A binder for this site has to cover an uneven surface: a helical stretch rich in nonpolar and aromatic side chains, bordered by loops that mix greasy residues with charged ones. Burying nonpolar surface helps only if the shapes fit, and any charge buried along with it needs a partner. The target is the TIR-like domain of ThsB, a protein of the bacterial Thoeris defence system.

Target sequence: MNYRNGNYSAFYVSEPFDEYSLGARQAHDFCYYSLLGAWKKKDSNFPFIDSHNKTYSVRDGSDWEGTLKPRLHKRLMNSKNIILFLSSITKESRALREELQYGIGVLRLPVIVVYPELENTNIVDSSRRDFSSSVKRLWDNLPIFKKMMNAVPTIHVPFKKDLIARALSDEEFTVQSESRPGAYFYSI

The starting design is a helical minibinder of 67 residues: MSEEEMTPTQLAQVLFETIRRSRASRADKREAARLWVQYKLAYDDGSPDLADAQRAFLDALNRLRRA

Computed backbone of the complex, before any changes:
Amino acid sequence: MNYRNGNYSAFYVSEPFDEYSLGARQAHDFCYYSLLGAWKKKDSNFPFIDSHNKTYSVRDGSDWEGTLKPRLHKRLMNSKNIILFLSSITKESRALREELQYGIGVLRLPVIVVYPELENTNIVDSSRRDFSSSVKRLWDNLPIFKKMMNAVPTIHVPFKKDLIARALSDEEFTVQSESRPGAYFYSI
Amino acid sequence: MSEEEMTPTQLAQVLFETIRRSRASRADKREAARLWVQYKLAYDDGSPDLADAQRAFLDALNRLRRA
């Protein structure tokens, strides 16, 4: 295994798909992942270094214990942080649950949480001192993350290129960081 | 608010709900998602292609509704 430079981010395509739901969930996940790739293609200075070769579910014909789980772990071990898309369609899958349990619980990887359905003004409440009710409701949709998120630094951003680039370049959200665990947002 | 007045961010959930309800093929659903990415990209960059990207996406969204 080659740990290149520690700049990798582990990326979730969060949902396993069955054949009958494939179009909706797979299309949604590929939209978000595809936009990260498009930004990198148009701007080589965009600081995304993808640790993930494919966005397939655990249903891709491979054995979970012998193949898929070890691949997940190796990818996380080579990563400095996790990018998590959290939306109204995000649901726990076996892969997502394992990635959070190992990535946060064992490896202590910080998390960049991206909210593709929220504008920048919807991340914080009107006081600008706490997260909005919209964000808090989305945390309830992913209980494993909600339970574990305070174990590491997490930075919460809308799906905007400049804010994601800021988070990816922010050394406080890498595994080498001395940052205090907890949930953070940018004042903008 | 009409969909022409909505941002691509505001339309993300509309797209996902439309995909979930649509009887269109997986290929048509992926095309609508691809067009949303192009629209979002043009919107964020302030591209001169923004109007065309928006029209293409909204047309694809409506095609999913008609299936």
């Amino acid at each position: 295994m080659n740990y290149r430079n520690g700049n990798y981010s582990a990326f979730y395509v969060s949902e396993p798909f069955d054949e009958y739901s494939l179009g909706a969930r797979q299309a949604h996940d590929f939209c978000y992942y595809s936009l990260l790739g498009a930004w990198k293609k148009k701007d080589s200075n965009f600081p995304f270094i993808d640790s993930h070769n494919k966005t397939y579910s655990v249903r891709d014909g491979s054995d979970w214990e012998g193949t898929l789980k070890p691949r997940l772990h190796k990818r996380l071990m080579n990563s400095k942080n996790i990018i998590l898309f959290l939306s109204s369609i995000t649901k726990e899958s076996r892969a997502l649950r394992e990635e959070l349990q190992y990535g946060i619980g064992v490896l202590r990887l910080p998390v960049i949480v991206v909210y593709p359905e929220l504008e920048n003004t919807n991340i914080v409440d009107s006081s600008r001192r706490d997260f909005s009710s919209s964000v808090k409701r989305l945390w309830d949709n992913l209980p494993i993350f909600k339970k574990m998120m305070n174990a590491v630094p997490t930075i919460h951003v809308p799906f905007k290129k400049d804010l994601i680039a800021r988070a990816l370049s922010d050394e406080e959200f890498t595994v080498q960081s001395e940052s205090r665990p907890g949930a953070y947002f940018y004042s903008i | 608010m009409s969909e022409e007045e909505m941002t691509p961010t505001q339309l993300a959930q509309v797209l996902f709900e439309t995909i979930r309800r649509s009887r269109a093929s997986r290929a048509d659903k992926r095309e609508a998602a691809r067009l949303w990415v192009q629209y979002k990209l043009a919107y964020d960059d302030g591209s001169p292609d923004l109007a065309d990207a928006q029209r293409a996406f909204l047309d694809a969204l409506n095609r999913l509704r008609r299936a």

Every structure and every effect on binding described here is computed, not measured. Each variant is built on the best design so far, called the template, and compared with it.

The swap W36F is predicted to diminish binding. On the binder's second helix, Trp36 lies against the target's Cys31 and Tyr32, whereas Phe36 keeps only Tyr32. The smaller ring probably cannot span both.

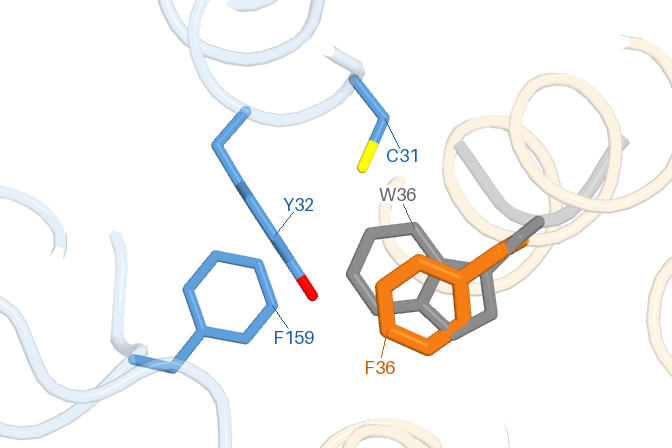
W36F is shown near the target's Cys31, Tyr32 and Phe159, with the old side chain gray, the new one orange and target residues blue. Throughout, dashed lines are the polar contacts of just the one model drawn; the description keeps to bonds found in a majority of the models.

V37Y, one position along, scores far below the template. The binder's Val37 nestles against the target's Cys31 and Leu35, and with tyrosine the model cannot place the binder reliably. A large ring may have no room where a short, branched side chain fits.

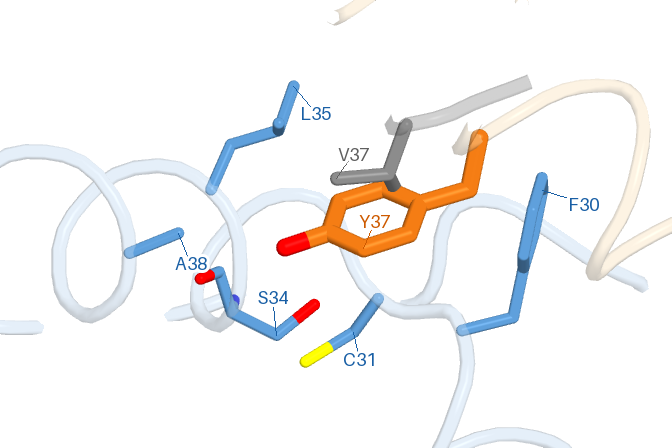
V37Y is shown with the target's Cys31, Ser34 and Leu35.

With I19A and L41K together, the design is less likely to bind, by the model. On the first helix, Ile19 only grazes the target's Gly23, Ala24 and Ala27; on the second, Leu41 rests on its Leu35 and Lys42. The variant's placement is uncertain. Lost nonpolar surface or a new positive charge near Lys42 could be responsible.

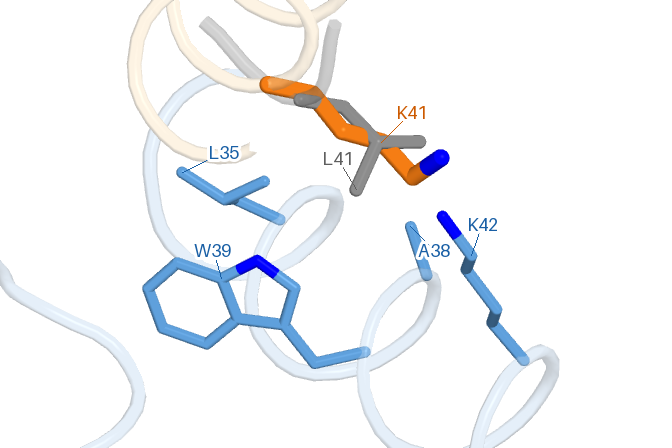
L41K is shown with the target's Leu35, Ala38, Trp39 and Lys42.

The pair F16I and W36Y is predicted to be damaging. The binder's Phe16, on the first helix, contacts the target's His28, Tyr32 and Ile89, and so shares Tyr32 with Trp36. No dependable complex emerges. Both swaps shrink a side chain on the same patch, and their effects cannot be separated.

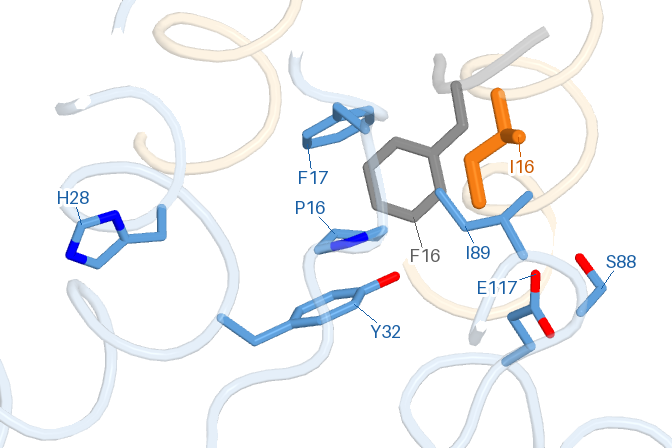
F16I is shown with the target's His28, Tyr32 and Ile89.

Combining F16L with L41I gives a variant that scores below the template. Leu16 keeps the target's Tyr32 and Ile89 but trades His28 for Phe30, while Ile41 keeps Leu35 and trades Lys42 for Trp39. The new contacts apparently do not make up for the old, though either swap could carry the cost.

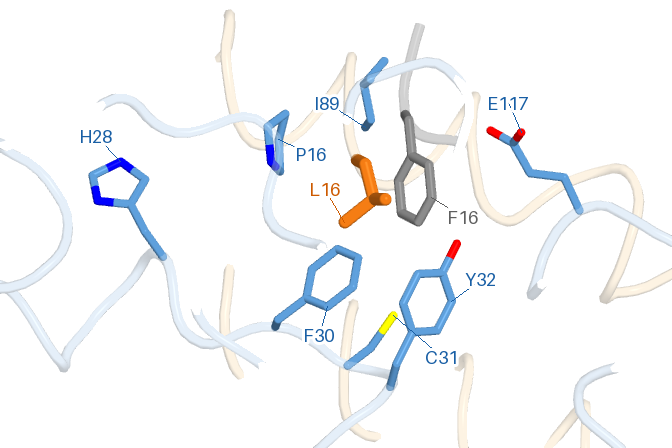
F16L is shown with the target's His28, Phe30, Tyr32 and Ile89.

Q13F is predicted to boost binding. Gln13, on the first helix, merely brushes the target's Ser88 and Glu117, whereas Phe13 settles against Ser87, Ile89 and Glu117. The ring plausibly fills underused space between these loops. Elsewhere, the binder's Thr9 gains a hydrogen bond to Glu119, Ile19 closes on Ala27, and Lys40 on Phe159, suggesting a snugger fit overall. This variant becomes the template.

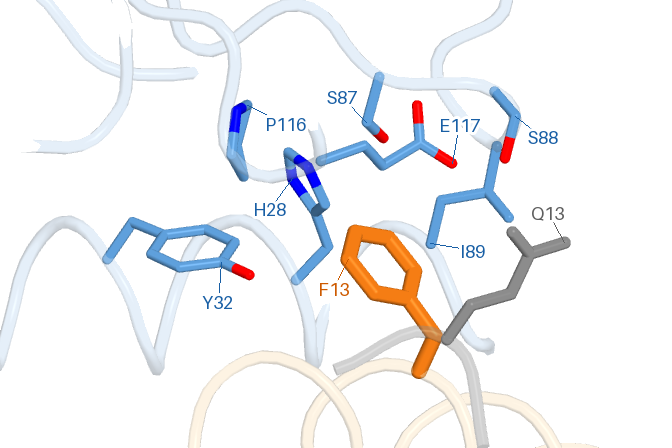
Q13F is shown with the target's Ser87, Ser88, Ile89 and Glu117.

W36L makes the design far less likely to bind, by the model. In this template Trp36 covers the target's Leu35 as well as Cys31 and Tyr32, and leucine leaves no reliable binding arrangement. Leucine is hydrophobic too, so the indole's broad, flat face is probably what is missed.

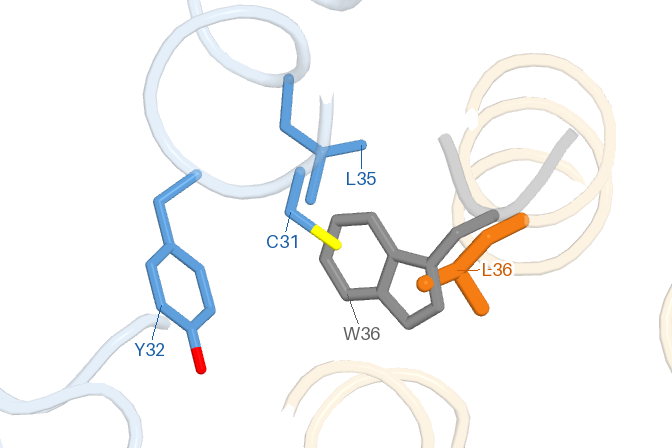
W36L is shown with the target's Cys31, Tyr32 and Leu35.

F16L on its own is predicted to be severely damaging. Phe16 now sits among the target's Ala24, Ala27, His28, Cys31, Tyr32 and Ile89, and with leucine the binder's position becomes uncertain. A branched aliphatic group seems unable to fill a pocket that suits a flat ring.

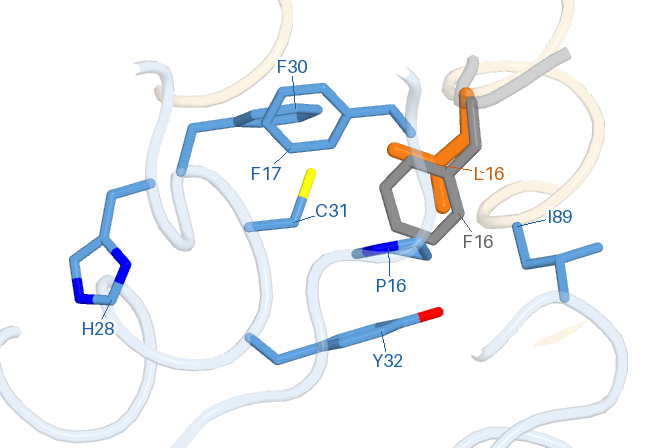
F16L is shown with the target's His28, Cys31, Tyr32 and Ile89.

F13K with R20H, both on the first helix, is predicted to diminish binding. Lys13 lies along the target's Ser88 and Glu117, giving up Ser87 and Ile89 and forming no salt bridge. Arg20 leans on the target's Ala24, while His20 only skims Ser21. The binder shifts, gaining contacts through Thr7 and Thr9 but losing Thr9's hydrogen bond and the packing of Ile19 and Ala33. Either swap could drive this.

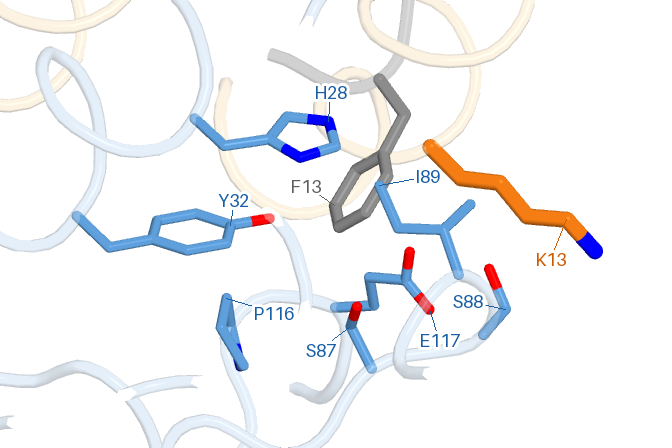
F13K is shown with the target's Ser87, Ser88, Ile89 and Glu117.

F16A scores far below the template. Alanine cuts the ring that lay between the target's His28, Cys31, Tyr32 and Ile89 down to a methyl group, and the model finds no convincing complex. The likely cause is a cavity at the heart of the interface.

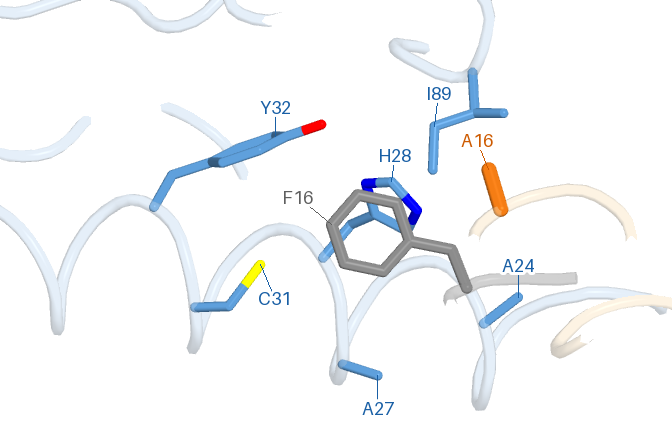
F16A is shown with the target's Ala24, Ala27, His28, Cys31, Tyr32 and Ile89.

Made in the current template, W36F is predicted to diminish binding sharply. Phe36 holds the target's Cys31 but lets go of Tyr32 and Leu35. The binder's first helix loosens too: Thr9 loses its hydrogen bond to Glu119, Phe13 leaves Ile89, and Ile19 leaves Ala27. Tryptophan thus appears to help seat both helices.

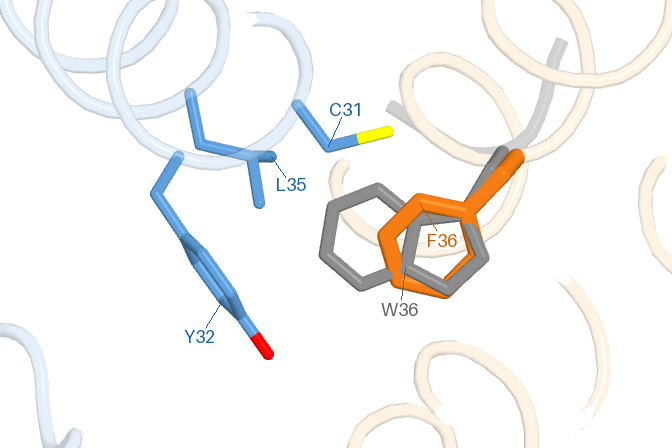
W36F is shown with the target's Cys31, Tyr32 and Leu35.

With I19L, the design is much less likely to bind, by the model. The binder's Ile19 fits against the target's Leu22 and Ala27, yet its isomer yields no trustworthy placement. Size and hydrophobicity are unchanged, so the position of the branch may matter, although the contacts do not explain so large an effect.

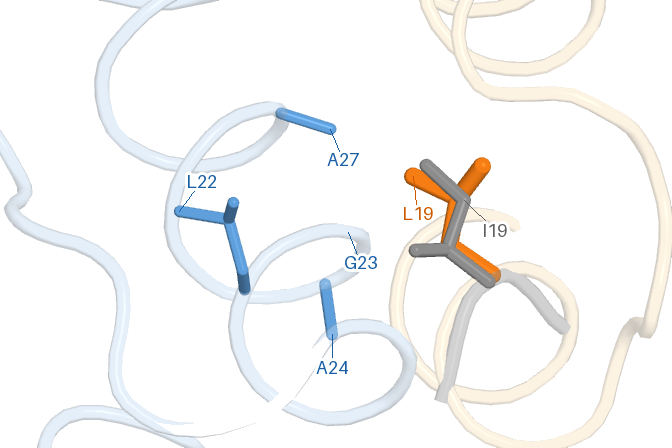
I19L is shown with the target's Leu22, Gly23, Ala24 and Ala27.

R26H is predicted to be highly damaging. Arg26, on the second helix, lies against the target's Phe17 and forms a salt bridge with Asp60. Histidine, shorter and mostly neutral, instead hydrogen-bonds to the backbone of Leu22. The binder moves, and its Lys40 leaves Phe159 and approaches the like-charged Lys160. Arginine's reach and charge probably steady this edge.

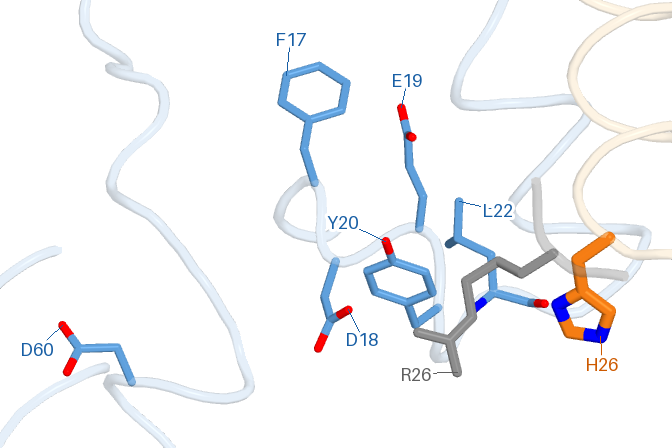
R26H is shown with the target's Phe17, Leu22 and Asp60.

K40R and D44E together score below the template. On the second helix, Arg40 keeps Lys40's contacts with the target's Leu35 and Phe159 but loses the salt bridge to Glu119. Glu44 packs and hydrogen-bonds with the target's Trp39, which Asp44 hardly reaches. Meanwhile Phe13 slips off Ser87 and Ile89. The losses seem to outweigh the gain, but neither swap is tested alone.

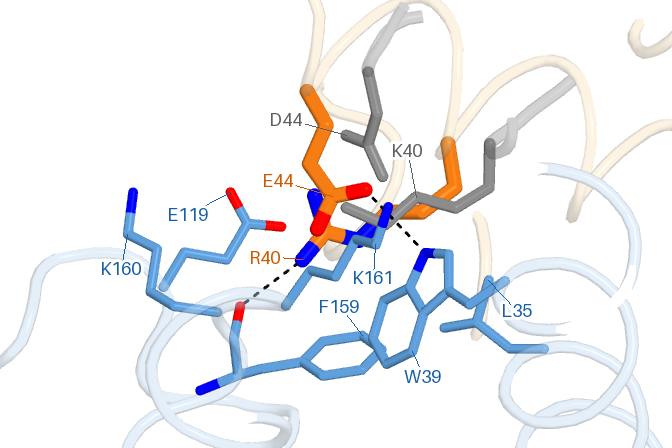
K40R and D44E are shown with the target's Leu35, Trp39, Glu119 and Phe159.

R34F is predicted to diminish binding greatly. At this second-helix position, both arginine and phenylalanine make only glancing contact with the target's Phe30, so the local contacts offer no explanation. The binder's Phe13 does lose Ser87 and Glu117, which suggests an indirect effect.

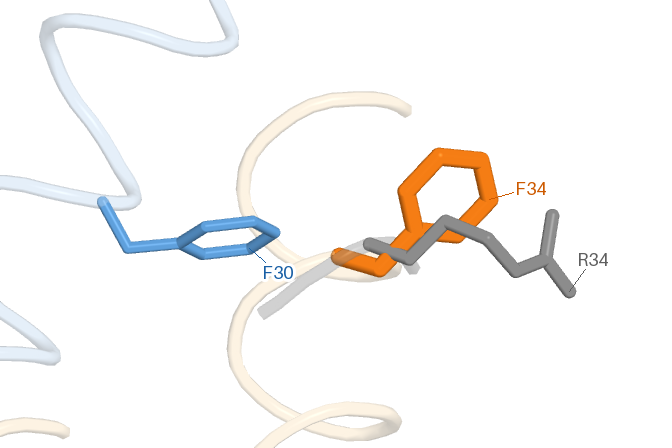
R34F is shown with the target's Phe30.

The pair L41V and L50V is predicted to be advantageous. Leu41 presses on the target's Leu35 and Ala38, while Val41 only lightly touches these, Trp39 and Lys42. Position 50, on the third helix, has no lasting target contact with either residue. The binder's Phe13 gains contact with His28, so less bulk may let the binder settle differently, but neither swap can be credited alone. Both are kept.

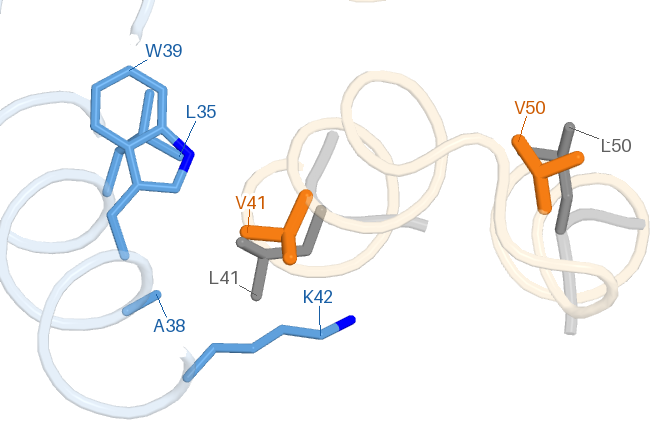
L41V and L50V are shown with the target's Leu35, Ala38, Trp39 and Lys42.

The best design overall carries Q13F, L41V and L50V. It scores far above the starting design, and its interface is predicted with confidence.

Final sequence: MSEEEMTPTQLAFVLFETIRRSRASRADKREAARLWVQYKVAYDDGSPDVADAQRAFLDALNRLRRA

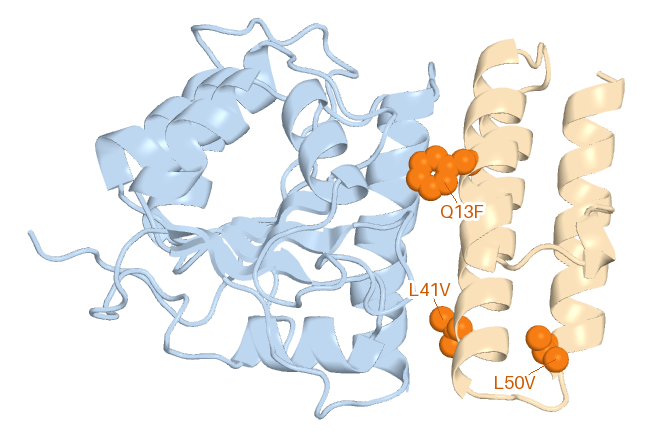
The final complex is shown with the target pale blue, the binder pale orange and side chains that differ from the start as orange spheres.

The predictions favor a binder with an aromatic core. Phe16 fills the pocket around the target's His28, Tyr32 and Ile89, and Trp36 spans Cys31, Tyr32 and Leu35; smaller residues fare worse at both positions. Phe13 extends this core toward the target's Ser87, Pro116 and Glu117. Beside the rings, the model prefers compact, branched side chains: Ile19 against the target's Leu22 and Ala27, and Val37 against Cys31, Ser34 and Leu35. Valine also suits position 41, at least alongside Val50.

At the rim, the favored design uses polar residues. Its Thr9 and Lys40 engage the target's Glu119 and Phe159, its Asp45 pairs with Lys42, and its Arg26 ends up against Glu19. The predictions argue against shrinking the core rings, putting tyrosine at 37 or phenylalanine at 34, and replacing Arg26 with histidine. They also warn against assuming that a similar residue will do, since even leucine for Ile19 is predicted to be costly.